Biochemist: A lone tryptophan sits among the helices of our target, a PAH domain of the transcriptional regulatory protein SIN3 from Saccharomyces cerevisiae.

The target sequence is: IENNISLNEEVTFFEKAKRYIGNKHLYTEFLKILNLYSQDILDLDDLVEKVDFYLGSNKELFTWFKNFVGYQ

The starting binder, a nanobody, is: QVQLQESGGGLVQPGGSLRLSCAASGFTIRGQSISWVRQAPGEGREWVSAILLFGIFIYYADSVKGRFTIARDNVKNTLYLLMDSLKSDDTAVYYCARRVHRTRGRPGYIIWGQGTQVTVSS

A model of the two together, with the target as the first chain:
Amino acid sequence: IENNISLNEEVTFFEKAKRYIGNKHLYTEFLKILNLYSQDILDLDDLVEKVDFYLGSNKELFTWFKNFVGYQ
Amino acid sequence: QVQLQESGGGLVQPGGSLRLSCAASGFTIRGQSISWVRQAPGEGREWVSAILLFGIFIYYADSVKGRFTIARDNVKNTLYLLMDSLKSDDTAVYYCARRVHRTRGRPGYIIWGQGTQVTVSS
Repeated sequence: IENNISLNEEVTFFEKAKRYIGNKHLYTEFLKILNLYSQDILDLDDLVEKVDFYLGSNKELFTWFKNFVGYQ
Repeated sequence: QVQLQESGGGLVQPGGSLRLSCAASGFTIRGQSISWVRQAPGEGREWVSAILLFGIFIYYADSVKGRFTIARDNVKNTLYLLMDSLKSDDTAVYYCARRVHRTRGRPGYIIWGQGTQVTVSS
């Protein structure tokens, strides 16, 4: 069902992450961390460490994220 | 080997349309920071469009907004650039580019395709 959609898993993840984080300011800060990684300012280890602050208590979301970015 | 192979370029009249393809091999395109970059003769490289932040953000240069659409097909492991309302200024070699982000102990780098020529002329 996701032939050319390609973004279904990603969209679902970000919807769940937004709901889990809840606070708009914190969610914005979370997205800024992802942007710093996309700009290669943060390396993969930095990315996972900083995302842990936001998602680390949600094993499902954090495990999905780590698998998705190819961490460990 | 990790490779990107562009195709779909050609000669087209102003106002026409083209679909460029970038077939990825040696890695899964899903979850990657991947872009279309063009270079006109005698010019620097211009980032035209990108899938960023794991797919949540899609970038377009101001010069192509509303005319170009980037898309990704994870089943075919292929990135596309759908180009509508083409202008002579869009004439360039179009490259597919994947950013391989740095890790501890290894700097980041970009994997480039070979490019496909797009020529917009009457």

Structural biologist: All structures and binding effects here are computed, not measured, however plausible they seem. Numbering is sequential along each chain, with no antibody scheme.

Biochemist: What does H101I do in the binder's CDR3 loop?

Structural biologist: Computed binding stays equally poor. Neither the start nor this mutant has a reliable position on the target, so the start remains the working design.

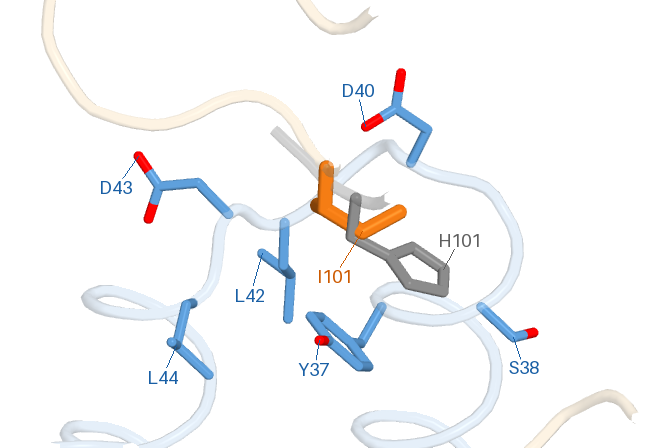
H101I near target Y37, S38 and D40, with the old side chain gray, the new one orange and target residues blue. The close-ups each come from a single predicted structure, whose polar contacts are dashed; the description keeps to bonds found in a majority of the models.

Biochemist: And a positive charge there, H101R?

Structural biologist: It is predicted to bind no better. Its placement is still too uncertain to assign contacts.

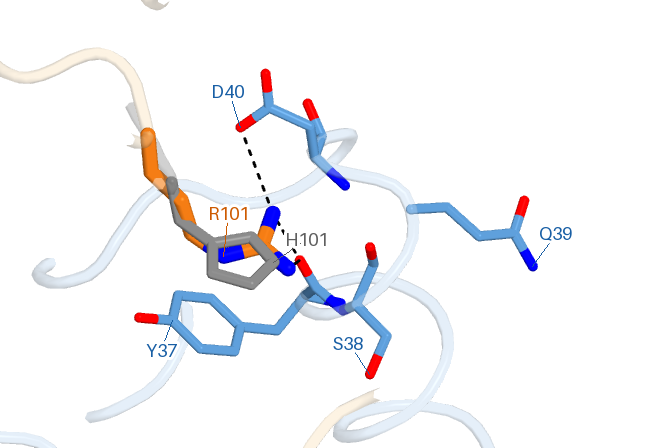
H101R beside target Y37, S38, Q39 and D40.

Biochemist: What about I56D in CDR2?

Structural biologist: It performs just as poorly in silico. Trading a hydrophobic side chain for an acid yields no convincing complex.

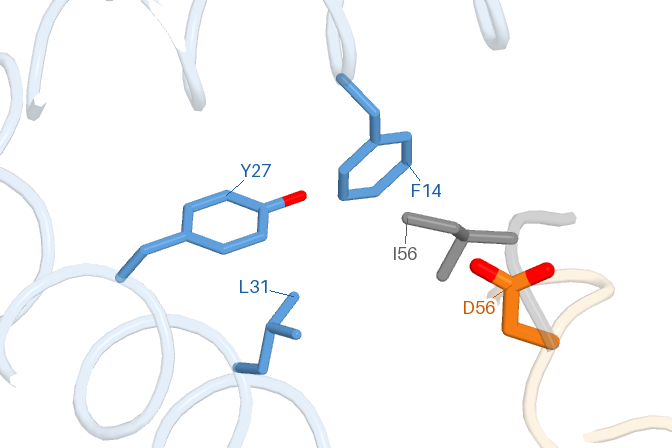
I56D with target F14, Y27 and L31.

Biochemist: How does H101Q fare?

Structural biologist: Predicted binding is unchanged. Glutamine can donate and accept hydrogen bonds, but no dependable partner emerges.

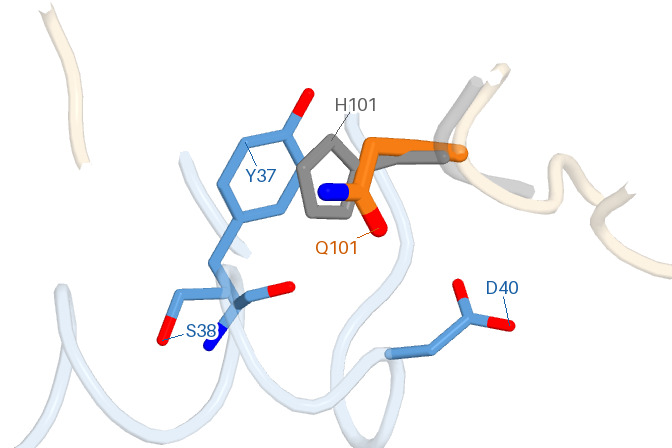
H101Q near target Y37, S38 and D40.

Biochemist: Suppose R30N in CDR1 comes with T103F and G108R in CDR3?

Structural biologist: Computed binding remains poor. Even with both loops altered, the binder's position is unresolved.

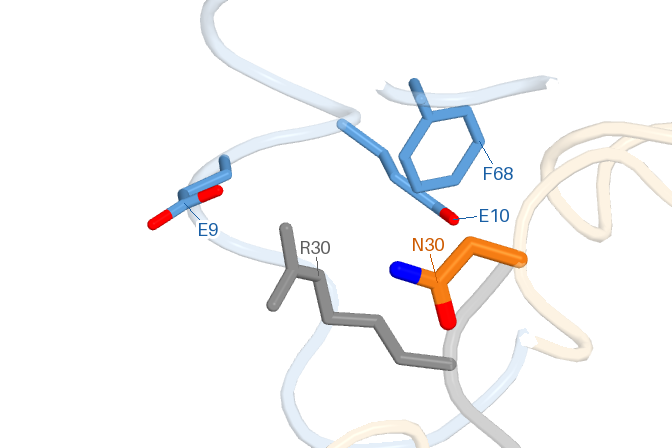
R30N with target E9, E10 and F68.

Biochemist: And L53A and G55P in CDR2, with T103S?

Structural biologist: This mutant roughly matches the start in silico. Trimming side chains and stiffening CDR2 with proline leaves the docking uncertain.

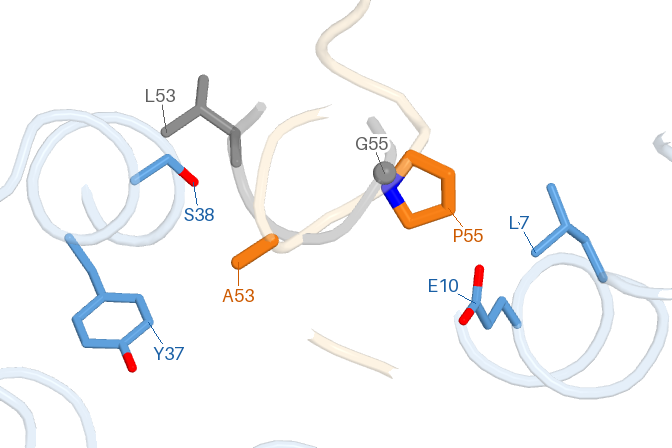
L53A and G55P near target L7, E10, Y37 and S38, with the old binder overlaid on the new pose.

Biochemist: What of F54H in CDR2, with R99Y and T103K in CDR3?

Structural biologist: The combination is predicted to bind as poorly as the start, again without trustworthy contacts. None of these mutations is kept.

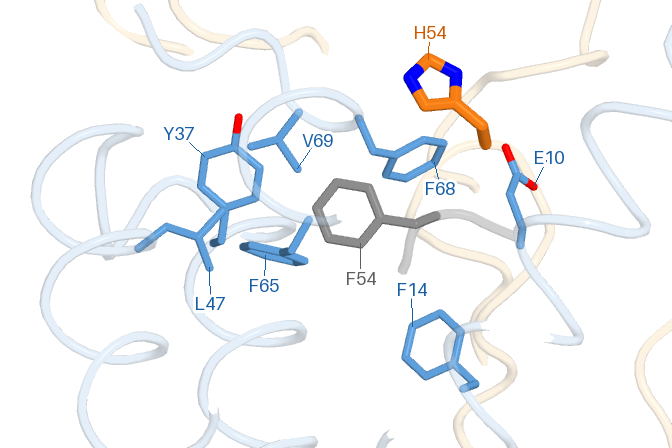
F54H among target F14, Y37, F65 and F68.

Biochemist: What does T103H do alone?

Structural biologist: It is predicted to strengthen binding, and this mutant becomes the working design. A credible pose appears, with binder H103 against target L44. The ring may cover that leucine better than threonine does, though this contact hardly explains the whole change.

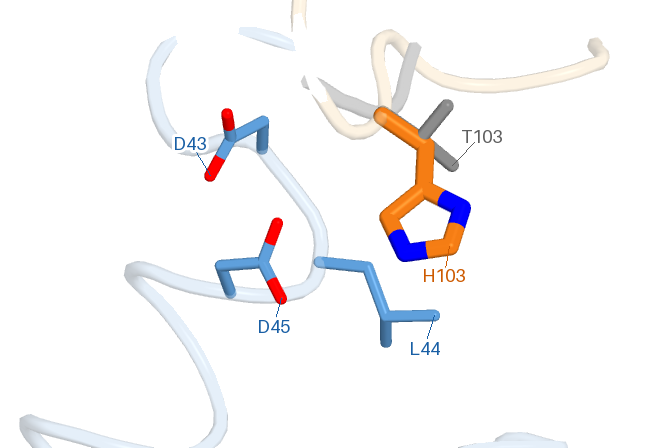
T103H beside target D43, L44 and D45.

Biochemist: On that background, what about H101T?

Structural biologist: Computed binding goes down. Binder H101 rests against target Y37 and S38, hydrogen bonding to D40 and the Y37 backbone. Threonine bonds to target Y37 and touches D43 and L44, but loses the D40 bond, while binder R102 loses its bonds to target D40 and I41. Packing gained elsewhere apparently cannot compensate.

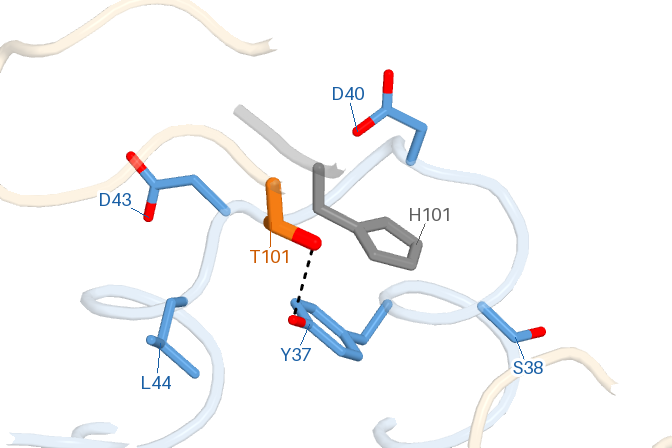
H101T with target Y37, D40, D43 and L44.

Biochemist: And I56W?

Structural biologist: The mutant is predicted to bind worse. Binder I56 lies against target F14, and with tryptophan the pose becomes unreliable. The larger ring may not fit there.

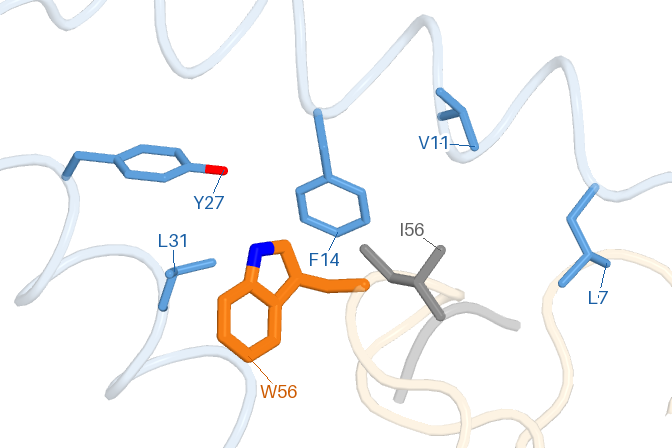
I56W near target L7, V11, F14, Y27 and L31.

Biochemist: How about H101L?

Structural biologist: The modelled interface deteriorates sharply, leaving no credible pose. Leucine cannot reproduce histidine's hydrogen bonds to target Y37 and D40. Since polar threonine also falls short, both shape and polarity probably matter.

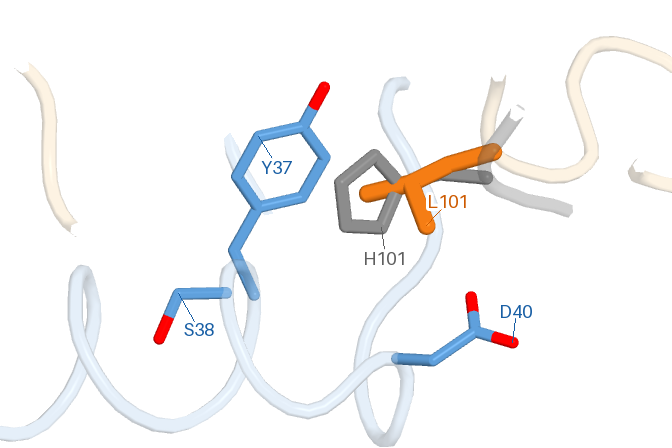
H101L beside target Y37, S38 and D40.

Biochemist: What happens with R30S?

Structural biologist: It underperforms in silico, and its placement becomes uncertain. Binder R30 forms a salt bridge with target E9, hydrogen bonds to N67 and leans on F68. Serine is probably too short to reach them.

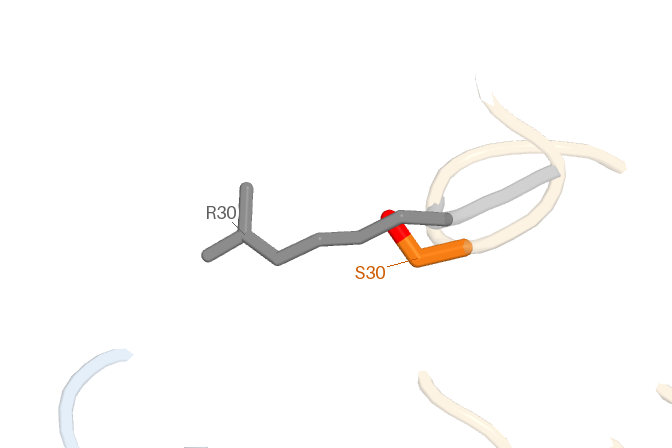
R30S, with the old binder overlaid on the new pose and no target residue near enough to draw.

Biochemist: And R30I together with L52K and G55S in CDR2?

Structural biologist: Computed binding is about level, so the working design stays. Binder I30 keeps only the packing against target F68, K52 meets target S38, and S55 adds a hydrogen bond to target E10. The pose shifts, with CDR2 gaining contacts and CDR3 losing some. Gains and losses may cancel.

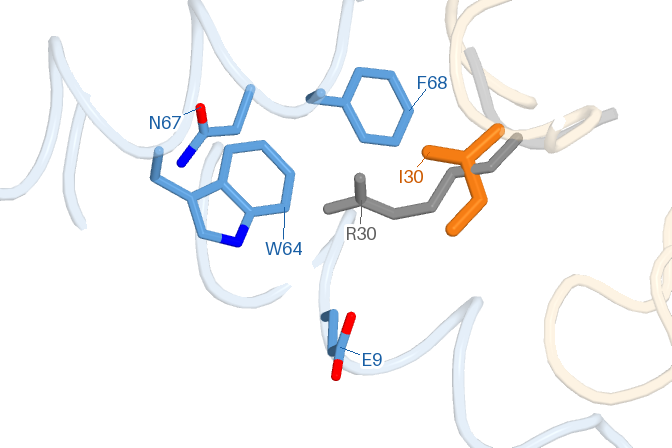
R30I with target E9, W64, N67 and F68.

Biochemist: What does H103S do?

Structural biologist: It is predicted to weaken binding. The ring that touches target L44 is gone, and the pose is no longer dependable. Serine may offer too little surface.

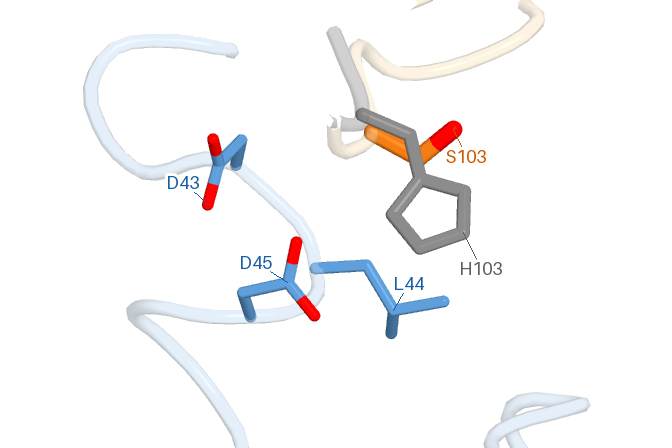
H103S near target D43, L44 and D45.

Biochemist: And next door, R102L?

Structural biologist: Computed binding drops steeply, with no reliable docking. Binder R102 hydrogen bonds to the target backbone at D40 and I41 and lies against D43, while its own backbone bonds to target D40 and L44. Leucine lacks arginine's side-chain donors, which plausibly undoes this network.

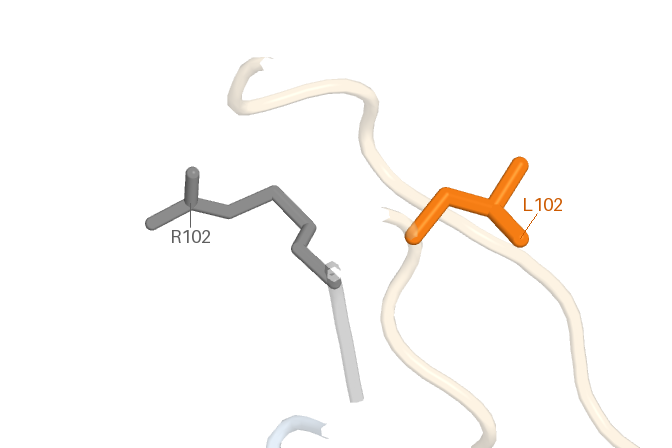
R102L, with the old binder superimposed on the new pose and no target residue within drawing range.

Biochemist: What about I34M in CDR1, combined with G55S and H103T?

Structural biologist: The modelled interface improves, and all three enter the working design. Binder S55 keeps glycine's backbone hydrogen bond to target E10 and adds another through its hydroxyl. Binder M34, like the isoleucine, makes no consistent contact, and the restored T103 only grazes target D43, L44 and D45.

Elsewhere, binder L53 gains packing against target V69, and binder R104 against target D45. Binder R102 gains a salt bridge to target D43, though its backbone loses the bond to D40. No single mutation can take the credit, but histidine at 103 is evidently dispensable in this combination.

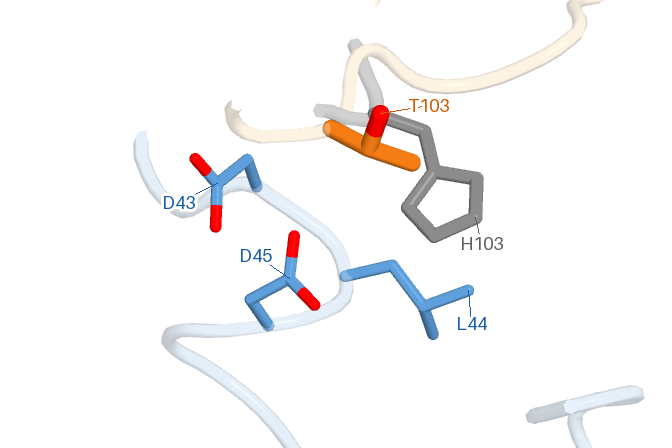
H103T beside target D43, L44 and D45.

Biochemist: How does L52Y fare?

Structural biologist: It outperforms the working design in silico and is carried forward. Both leucine and tyrosine sit against target S38, so the contacts do not explain the gain.

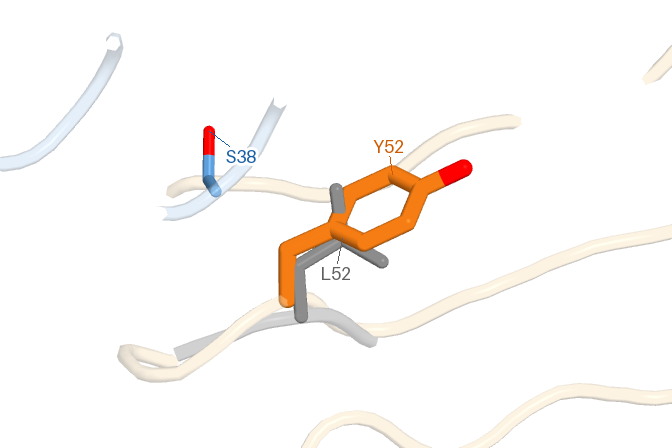
L52Y with target S38.

Biochemist: And Y52K at the same position?

Structural biologist: This mutant is predicted to bind slightly better and becomes the working design. Lysine still touches target S38, presumably through its long hydrocarbon stem. Binder Y59 gains a hydrogen bond to target Q39, which may account for the small advantage.

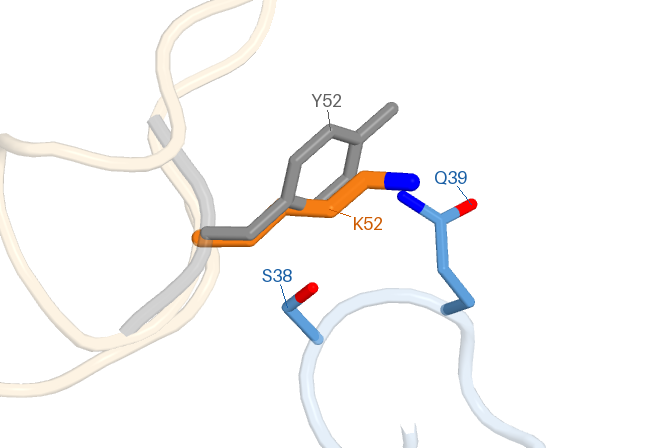
Y52K near target S38 and Q39.

Biochemist: What do S55R, I56R and T103R do together?

Structural biologist: They are predicted to weaken binding and are not kept. Binder R55 and R103 form salt bridges with target E10 and D45 respectively, R56 still meets target F14, and the framework gains contacts near the target's N terminus. However, binder F57 loses its packing against target N35 and S38, and binder Y59 its bond to target Q39. Those losses may outweigh the new charge pairs, though no individual arginine can be blamed.

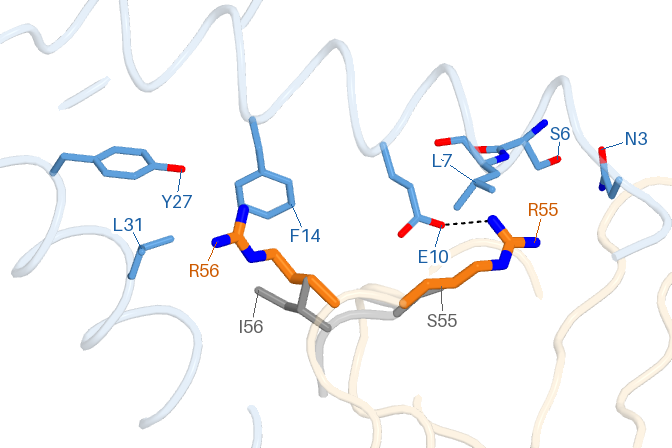
S55R and I56R among target S6, L7, E10 and F14.

Biochemist: Which design comes out best overall?

Structural biologist: The one carrying I34M, L52K and G55S, with threonine back at 103. It is predicted to bind far better than the start, although confidence in its interface is only moderate.

Its sequence is: QVQLQESGGGLVQPGGSLRLSCAASGFTIRGQSMSWVRQAPGEGREWVSAIKLFSIFIYYADSVKGRFTIARDNVKNTLYLLMDSLKSDDTAVYYCARRVHRTRGRPGYIIWGQGTQVTVSS

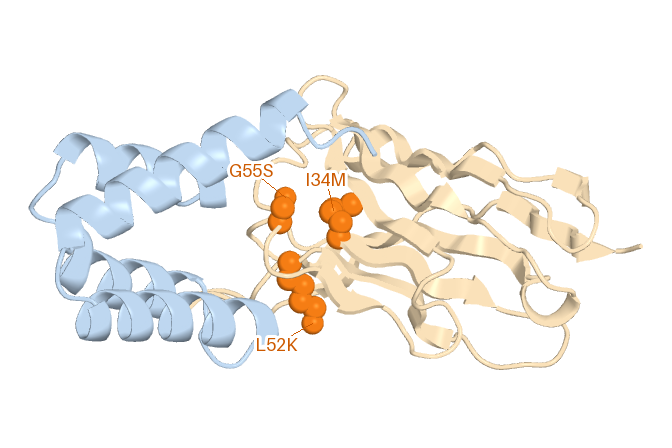
The whole final complex, with the target pale blue, the binder pale orange and side chains that differ from the start as orange spheres.

Biochemist: So what does this target want from a binder?

Structural biologist: The predictions favor a hydrophobic CDR2 center with polar contacts around it. Binder F54 nestles among target F13, F14, L34, W64, F65 and F68, suggesting an aromatic ring suits that spot, though no mutant isolates it. Binder L53, I56 and F57 extend the packing. At the edges, the models favor a small hydroxyl at binder 55 for target E10, and lysine or tyrosine at 52 against target S38.

The target's acids are met largely by binder arginines: R30 pairs with E9, framework R72 with E10, R99 and R102 with D40, and R104 with D46 and E49. Histidine is favored at binder 101, where it touches target Y37 and bonds to D40.

The predictions argue most strongly against leucine at binder 101 or 102. They also disfavor threonine at 101, serine at 30 or 103, tryptophan at 56, and arginines added together at 55, 56 and 103, despite the acidic surface.